The target is a polymerase nucleotidyl transferase domain-containing protein from Bacteroidota, possibly a single domain of it.

Target sequence: MIGKELANNIIEVLLPYMPSKIGIFGSYARNENKEGSDLDILISLKKPISLLKLVQLQQTLTDDLGIPVDLVTENSLKNPRLKQFIYHDLVTIYNEEE

Starting antibody Fv, numbered sequentially along each chain: VH: EVQLVESGGGLVQPGGSLRLSCAASGFTLSSYYIHWVRQAPGKGLEWVARIRPKDGSTNYADSVKGRFTISADTSKNTAYLQMNSLRAEDTAVYYCARDRRLIPSFTLAYWGQGTLVTVSS VL: DIQMTQSPSSLSASVGDRVTITCRASQDIFALLAWYQQKPGKAPKLLIYSANKLESGVPSRFSGSGSGTDFTLTISSLQPEDFATYYCQQGDAPPVTFGQGTKVEIK

Here is the predicted structure of the unmutated complex.
């Protein structure tokens, strides 16, 4: 389970972009992370953001958290198989409907 | 307790120079973005500059580019604003401010008391 | 640069009134909008961040709303200590820019 402090930090950085959902996937979601593991974040956006802004957010999260972050938008997932794998592991930390 | 204390304001003639200091306590300067914001007498707020002490990156308002330099000395937990080629329109109270820890450098949660800079003949 | 336009420039109100102040950005800033209160001789105080999030210690009568280009600060029941100047501020891109301010005066 992702720690409350880590989840809150992620949410605070991303919330101004009005996401509908934020989730964690990959090794952190499975509790299989090791030193140097990327923190894999899926964000569902109601409005698209530019690639430049996405890179800036990824860097901000990496700097604030002190761990490498991979920030993925839901609409960038074109491969159905990859999407299925991501959603299988997904741990939702923010949902605007709750 | 987070505190920011500005100093170094005063009266200076046009074309002169002045260095403002922002002494920080209750937090580590290198962990946050630091801003200078000024307010001319009876006027609104004008952002001047920011620094990210962790990597030294800076941004400046067009009105001060080339004349002002923001810097930080993390060993002294202090930020600075070097102001050169001062003009009458630079007369203002100068605030230093820190953003929120969990939000990028866009929200100024903590402010100092301000230091007055008067540029007059 | 992103221009921030507040309306009105000033208003008069009575204790207990509901007060609304609007702020318009010259381009989409998502929810990267903050509201500040400033009393004479004092530094600005953060009220609202991320358009609608209340800063710790700020009374719940203050609320923010909006996204994109149009934002509103609401004071649900004006108190004597709320007479001040209010500023919006965009945090989307440098240069960081503020609205011109809205002075709230006692009627």
């Amino acid at each position: 389970m992702i720690g409350k402090e880590l989840a809150n930090n992620i949410i605070e950085v991303l919330l101004p972009y009005m996401p509908s959902k934020i989730g964690i996937f990959g090794s952190y979601a499975r509790n299989e992370n090791k030193e140097g593991s990327d923190l894999d974040i899926l964000i569902s956006l109601k409005k698209p953001i530019s690639l430049l802004k996405l890179v800036q957010l990824q860097q901000t999260l990496t700097d604030d958290l002190g761990i490498p972050v991979d920030l993925v938008t839901e609409n960038s997932l074109k491969n159905p198989r990859l999407k299925q794998f991501i959603y299988h592991d997904l741990v939702t930390i923010y949902n605007e409907e709750e | 307790e987070v505190q920011l204390v500005e100093s170094g304001g005063g009266l200076v003639q046009p074309g002169g120079s002045l260095r403002l200091s922002c002494a920080a306590s209750g937090f580590t300067l290198s962990s946050y973005y630091i801003h200078w914001v000024r307010q001319a007498p009876g006027k609104g707020l004008e952002w001047v500059a920011r620094i990210r002490p962790k990597d030294g990156s800076t941004n400046y308002a067009d009105s001060v580019k080339g004349r002002f330099t923001i810097s930080a000395d993390t060993s002294k937990n202090t930020a600075y604003l070097q102001m050169n080629s001062l003009r009458a329109e630079d007369t203002a109270v100068y605030y230093c401010a820190r953003d929120r820890r969990l939000i990028p450098s866009f929200t100024l949660a903590y402010w100092g008391q301000g230091t007055l800079v008067t540029v007059s003949s | 640069d992103i221009q921030m336009t507040q309306s009105p420039s000033s208003l008069s109100a009575s204790v207990g009134d509901r007060v609304t102040i609007t702020c318009r950005a010259s381009q989409d800033i998502f929810a990267l909008l903050a509201w500040y209160q400033q009393k004479p001789g004092k530094a600005p105080k953060l009220l609202i961040y991320s358009a609608n999030k209340l800063e710790s210690g700020v009374p719940s009568r203050f609320s923010g709303s909006g996204s994109g280009t149009d934002f509103t600060l609401t004071i649900s029941s004006l108190q004597p200590e709320d007479f001040a100047t209010y500023y919006c501020q965009q945090g989307d891109a440098p240069p960081v820019t503020f609205g011109q301010g809205t002075k709230v005066e006692i009627k």

All structures and binding changes here come from a model's predictions for each variant, not from measurements.

What happens when the starting design takes heavy-chain R52G and I103M with light-chain D92Q? Predicted affinity falls, and the starting design remains the parent. Met103 gains packing against the target's Gln59 and Thr60, but Gly52 loses arginine's salt bridge to target Asp63, and Gln92 keeps only a backbone hydrogen bond to target Lys53. The lost charge pairs probably outweigh the new packing.

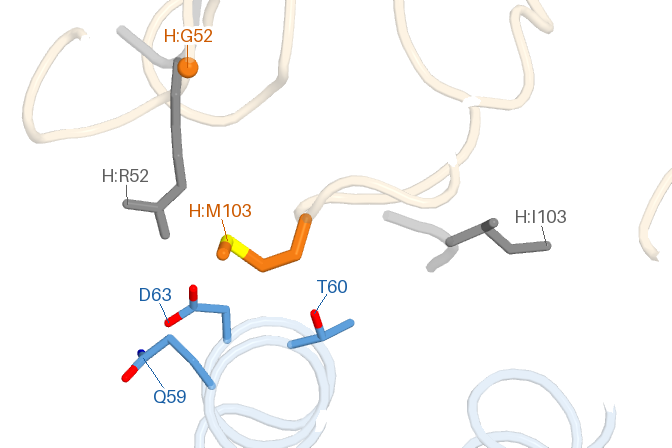
Heavy-chain I103M and R52G near Gln59, Thr60 and Asp63, with the old binder laid onto the new pose, old side chains gray, new ones orange and target residues blue. Dashes in these pictures mark polar contacts in a single prediction; the text follows the consensus of the predictions, so the two can differ.

How do heavy-chain L102P and I103E fare together? They are predicted to be beneficial, and this variant becomes the parent. In CDR-H3, Leu102 lies against target Asn9, whereas Pro102 also reaches Glu12 and may stiffen the loop. Position 103 stays marginal, trading a glancing contact with target Glu12 for similar ones with Val13 and Asp64.

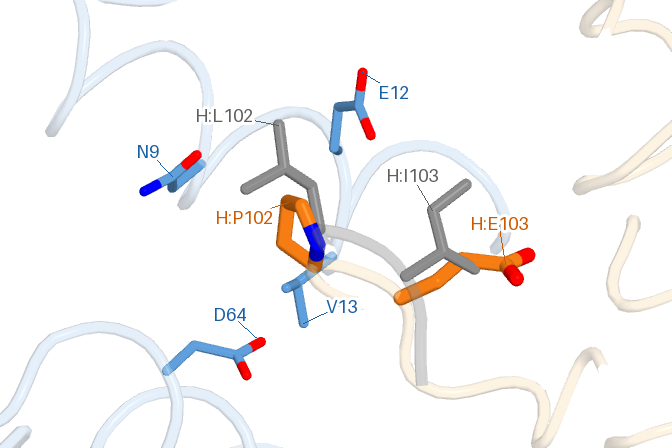
Heavy-chain L102P and I103E beside target Asn9, Glu12, Val13 and Asp64.

What about heavy-chain R101P and P102I with light-chain F30L? The variant is expected to be a weaker binder, so the parent stays. Pro101 gives up arginine's packing and salt bridge with target Asp64, a plausible cost, and Ile102 no longer reaches Glu12. In CDR-L1, Leu30 keeps phenylalanine's contacts with target Tyr17 and Met18 but loses Lys47 and Ile49.

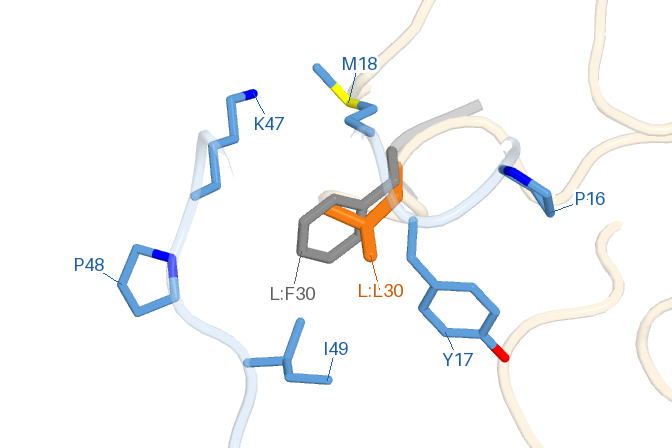
Light-chain F30L among target Tyr17, Met18, Lys47 and Ile49.

What do heavy-chain P104D and light-chain D28S do? Predicted affinity falls sharply, and the pair is dropped. In the parent, Pro104 rests on target Val13 and Leu57, while Asp28 forms a salt bridge with target Lys47. The variant cannot be placed with confidence, so any cause is conjecture, though a carboxylate would suit that hydrophobic patch poorly.

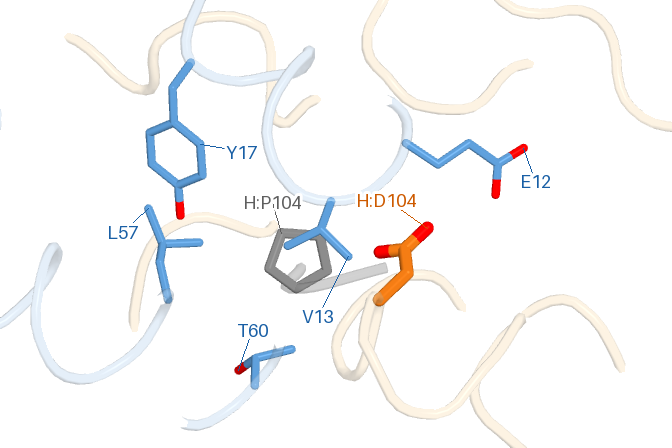
Heavy-chain P104D with target Val13, Leu57 and neighboring residues.

How does heavy-chain E103A combine with light-chain F30L? Predicted affinity rises, and both changes pass into the new parent. Ala103 brushes target Val13 and Asp64, as glutamate does, and now Thr60 too. Removing a negative charge beside Asp64 may help. Leu30 holds target Tyr17, Met18 and Lys47 but loses Ile49. Since F30L also appears in the previous setback with R101P and P102I, its own effect is unresolved.

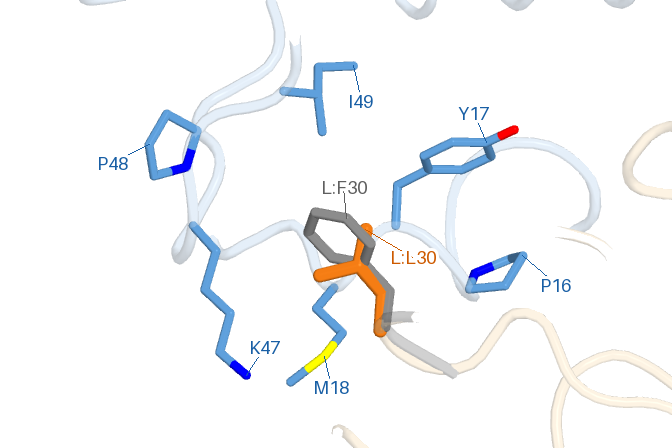
Light-chain F30L beside target Tyr17, Met18, Lys47 and Ile49.

What follows from heavy-chain S31T, D55S and P104M? This trio is predicted to be beneficial and is carried forward. Thr31 packs against target Asp63, which serine only grazes. Ser55 drops a faint contact with target Gln59, and Met104 lies against target Glu12 and Val13 instead of proline's Pro16. Heavy-chain Lys54 also gains packing on Asp63, and Arg101 packs against and hydrogen-bonds to target Asn9. The benefit may be spread across these loops.

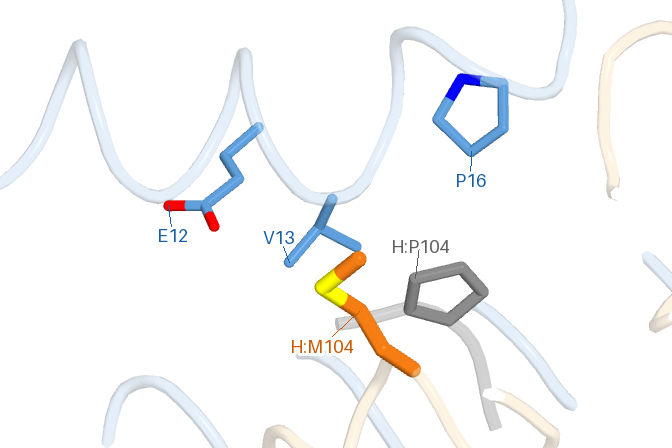
Heavy-chain P104M near target Glu12, Val13 and Pro16.

Where do light-chain Y49K and S50Y lead? They are predicted to be strongly deleterious, and the parent stands. Lys49 replaces tyrosine's hydrogen bond and packing on target Glu12 with a salt bridge. Tyr50 keeps serine's contact with target Pro16 and adds Glu12 and Leu15. However, heavy-chain Thr31 and Lys54 lose target Asp63, suggesting that local gains come at a cost elsewhere.

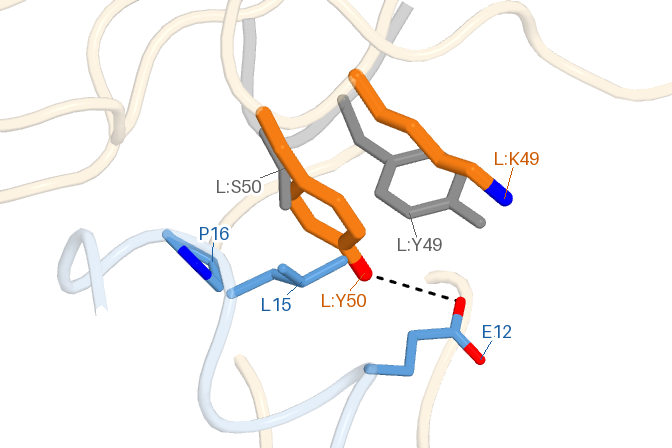
Light-chain Y49K and S50Y with target Glu12, Leu15 and Pro16.

What is the effect of heavy-chain A103V with light-chain Y49N? A much weaker binder is expected, so neither is kept. In this parent, Ala103 nestles among target Val13, Thr60, Leu61 and Asp64, with a backbone hydrogen bond to Asp64. Val103 retains only packing on Val13 and Asp64, perhaps because its branch crowds the site. Asn49 loses target Glu12, and the binder shifts position.

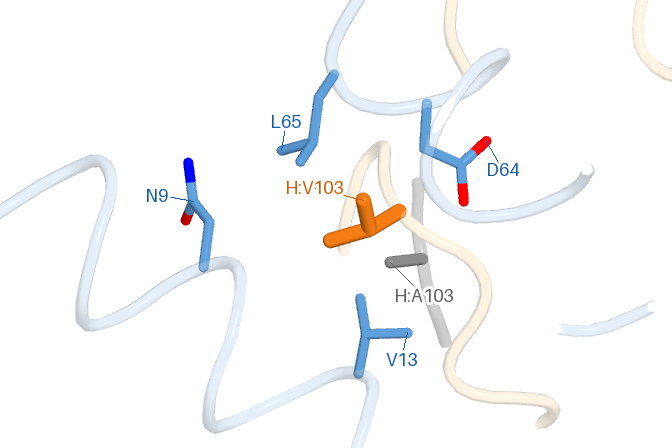
Heavy-chain A103V near target Asn9, Val13, Asp64 and Leu65, with the old binder laid onto the new pose.

What if heavy-chain R100N joins light-chain D28A and L32I? Predicted affinity falls steeply, leaving the parent in place. The changes remove the charges that pair Arg100 with target Glu12 and Asp28 with target Lys47, and reshape the side chain resting on target Pro16 and Tyr17. No reliable binding arrangement emerges, so the contacts cannot show which matters most.

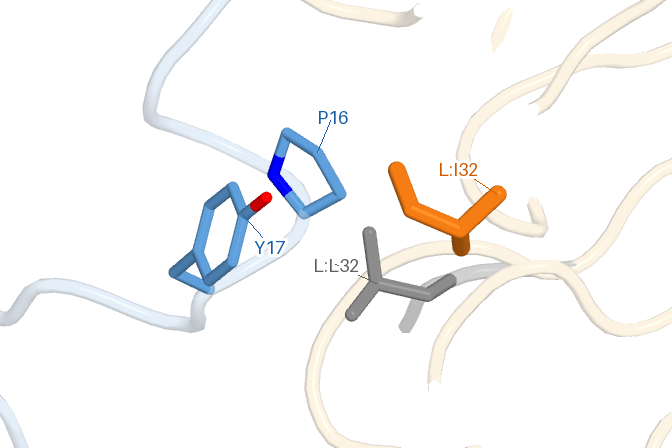
Light-chain L32I near target Pro16 and Tyr17, with the variant laid onto the parent's pose.

How do heavy-chain R52N and light-chain D28F compare with the parent? They are predicted to be highly deleterious and are set aside. Asn52 only skims target Asp63, where arginine forms a salt bridge. Phe28 packs against target Met18 and Lys47 but cannot pair with the lysine's charge as aspartate does. Extra packing apparently does not replace these ionic contacts.

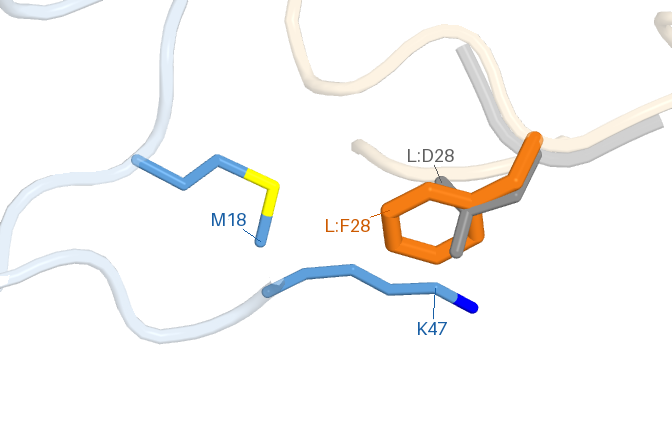
Light-chain D28F beside target Met18 and Lys47.

What comes of light-chain L30M and D92E? This variant is expected to bind more weakly and is not kept. Met30 stays on target Tyr17 and Met18 but loses Lys47. The longer Glu92 preserves the salt bridge to target Lys53 without the backbone hydrogen bond, hinting that reach matters alongside charge. Heavy-chain Thr31 and Lys54 also release target Asp63.

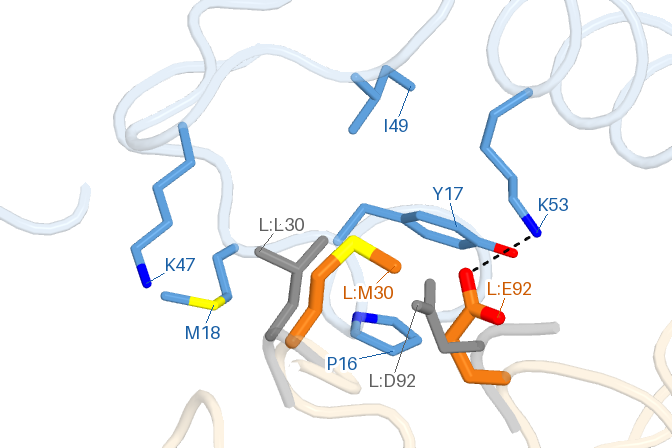
Light-chain L30M and D92E with target Tyr17, Met18, Lys47 and Lys53.

And heavy-chain A103T paired with light-chain D92E? Predicted affinity falls markedly, and the parent is retained. Thr103 packs on target Val13 and Thr60 but loses Leu61 and Asp64, including the backbone hydrogen bond. Like valine, it may be too branched for the space. Glu92 again holds target Lys53 by a salt bridge alone.

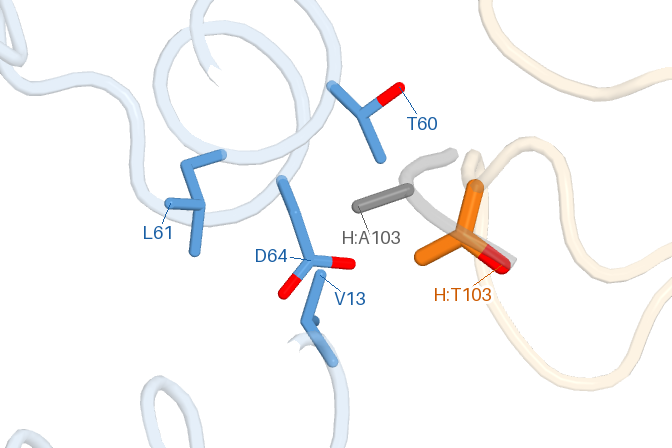
Heavy-chain A103T among target Val13, Thr60, Leu61 and Asp64.

What do heavy-chain R52K and M104A bring alongside light-chain L32F? The set is predicted to be strongly deleterious and is discarded. Lys52 preserves the salt bridge to target Asp63, and Phe32 still covers target Pro16 and Tyr17. Ala104, however, loses methionine's packing on target Glu12 and Val13, while heavy-chain Thr31 and Lys54 leave Asp63. Those losses are the likelier explanation.

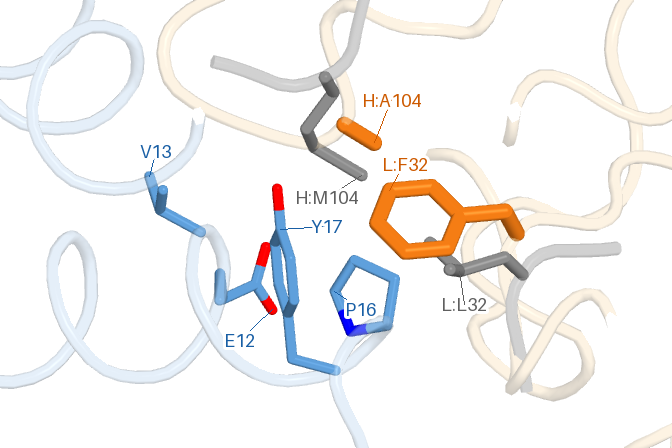
Light-chain L32F and heavy-chain M104A near target Glu12, Val13, Pro16 and Tyr17.

How does a variant with heavy-chain R52K, S57N and A103S perform? Predicted affinity falls, so the parent is unchanged. Lys52 again pairs with target Asp63, and position 57 has no lasting target contact before or after. Ser103 keeps most of alanine's packing and hydrogen-bonds to target Asp64, but loses Leu61. A hydroxyl may suit this partly hydrophobic site less well, though heavy-chain Thr31 and Lys54 also lose packing on Asp63.

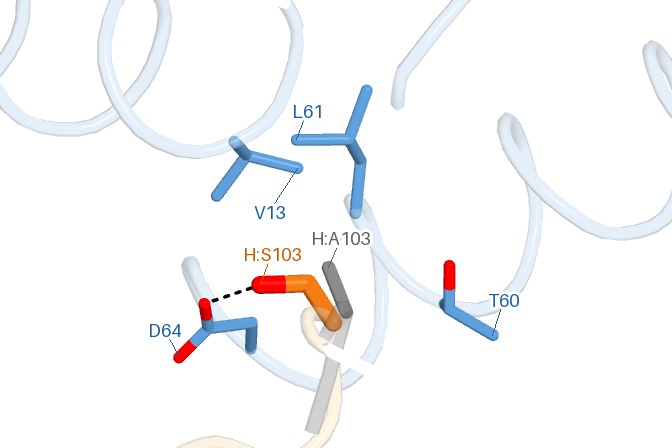
Heavy-chain A103S among target Val13, Thr60, Leu61 and Asp64.

What happens with heavy-chain P102V and light-chain L32V? The variant is expected to be a far weaker binder and is not adopted. Val102 keeps proline's packing on target Asp64 and adds a backbone hydrogen bond, but the shorter Val32 holds target Pro16 without reaching Tyr17. Heavy-chain Thr31 and Lys54 lose target Asp63. Thinner packing and a looser CDR-H3 could both contribute.

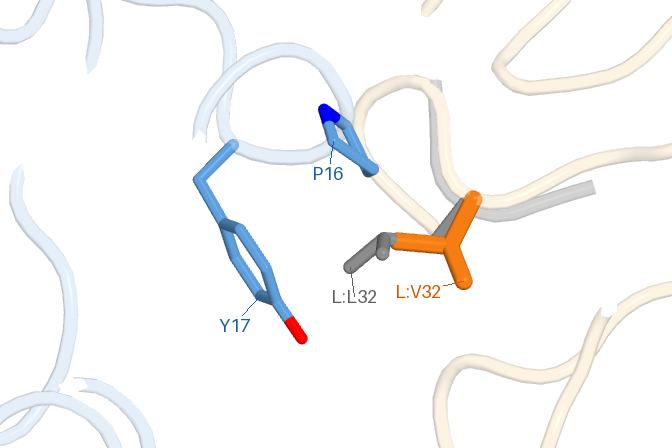
Light-chain L32V beside target Pro16 and Tyr17.

The best design comes from the sixth round and is expected to be a much stronger binder than the start, with a confidently modelled interface. It carries heavy-chain S31T, D55S, L102P, I103A and P104M, plus light-chain F30L.

Final sequence: VH: EVQLVESGGGLVQPGGSLRLSCAASGFTLSTYYIHWVRQAPGKGLEWVARIRPKSGSTNYADSVKGRFTISADTSKNTAYLQMNSLRAEDTAVYYCARDRRPAMSFTLAYWGQGTLVTVSS VL: DIQMTQSPSSLSASVGDRVTITCRASQDILALLAWYQQKPGKAPKLLIYSANKLESGVPSRFSGSGSGTDFTLTISSLQPEDFATYYCQQGDAPPVTFGQGTKVEIK

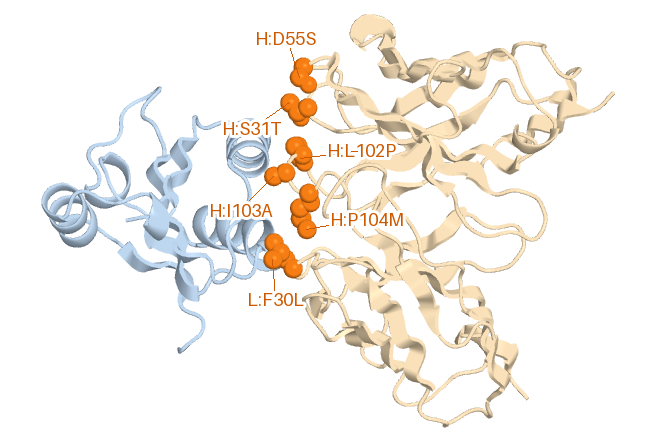
The whole final complex, with the target pale blue, the binder pale orange and side chains that differ from the start as orange spheres.

Every round combines changes, so preferences at single positions are inferences. The predictions favor positive heavy-chain residues facing the target's acids: Arg52 and Lys54 at Asp63, supported by Thr31, then Arg100 at Glu12 and Arg101 at Asp64. On the light chain they favor Asp28 and Asp92 opposite target Lys47 and Lys53.

For packing, they favor heavy-chain Pro102, a small nonpolar Ala103 among target Val13, Thr60, Leu61 and Asp64, and a long hydrophobic Met104 over Glu12 and Val13. Light-chain Leu30, Ala31 and Leu32 cover target Pro16 to Met18, while Tyr49 hydrogen-bonds to Glu12.

The predictions argue against neutralizing the salt bridges, putting valine or threonine at heavy-chain 103, placing aspartate or alanine at heavy-chain 104, or replacing light-chain Leu32 or Tyr49. They also disfavor local gains that loosen the heavy chain's hold on target Asp63, a loss that recurs in variants predicted to be weaker.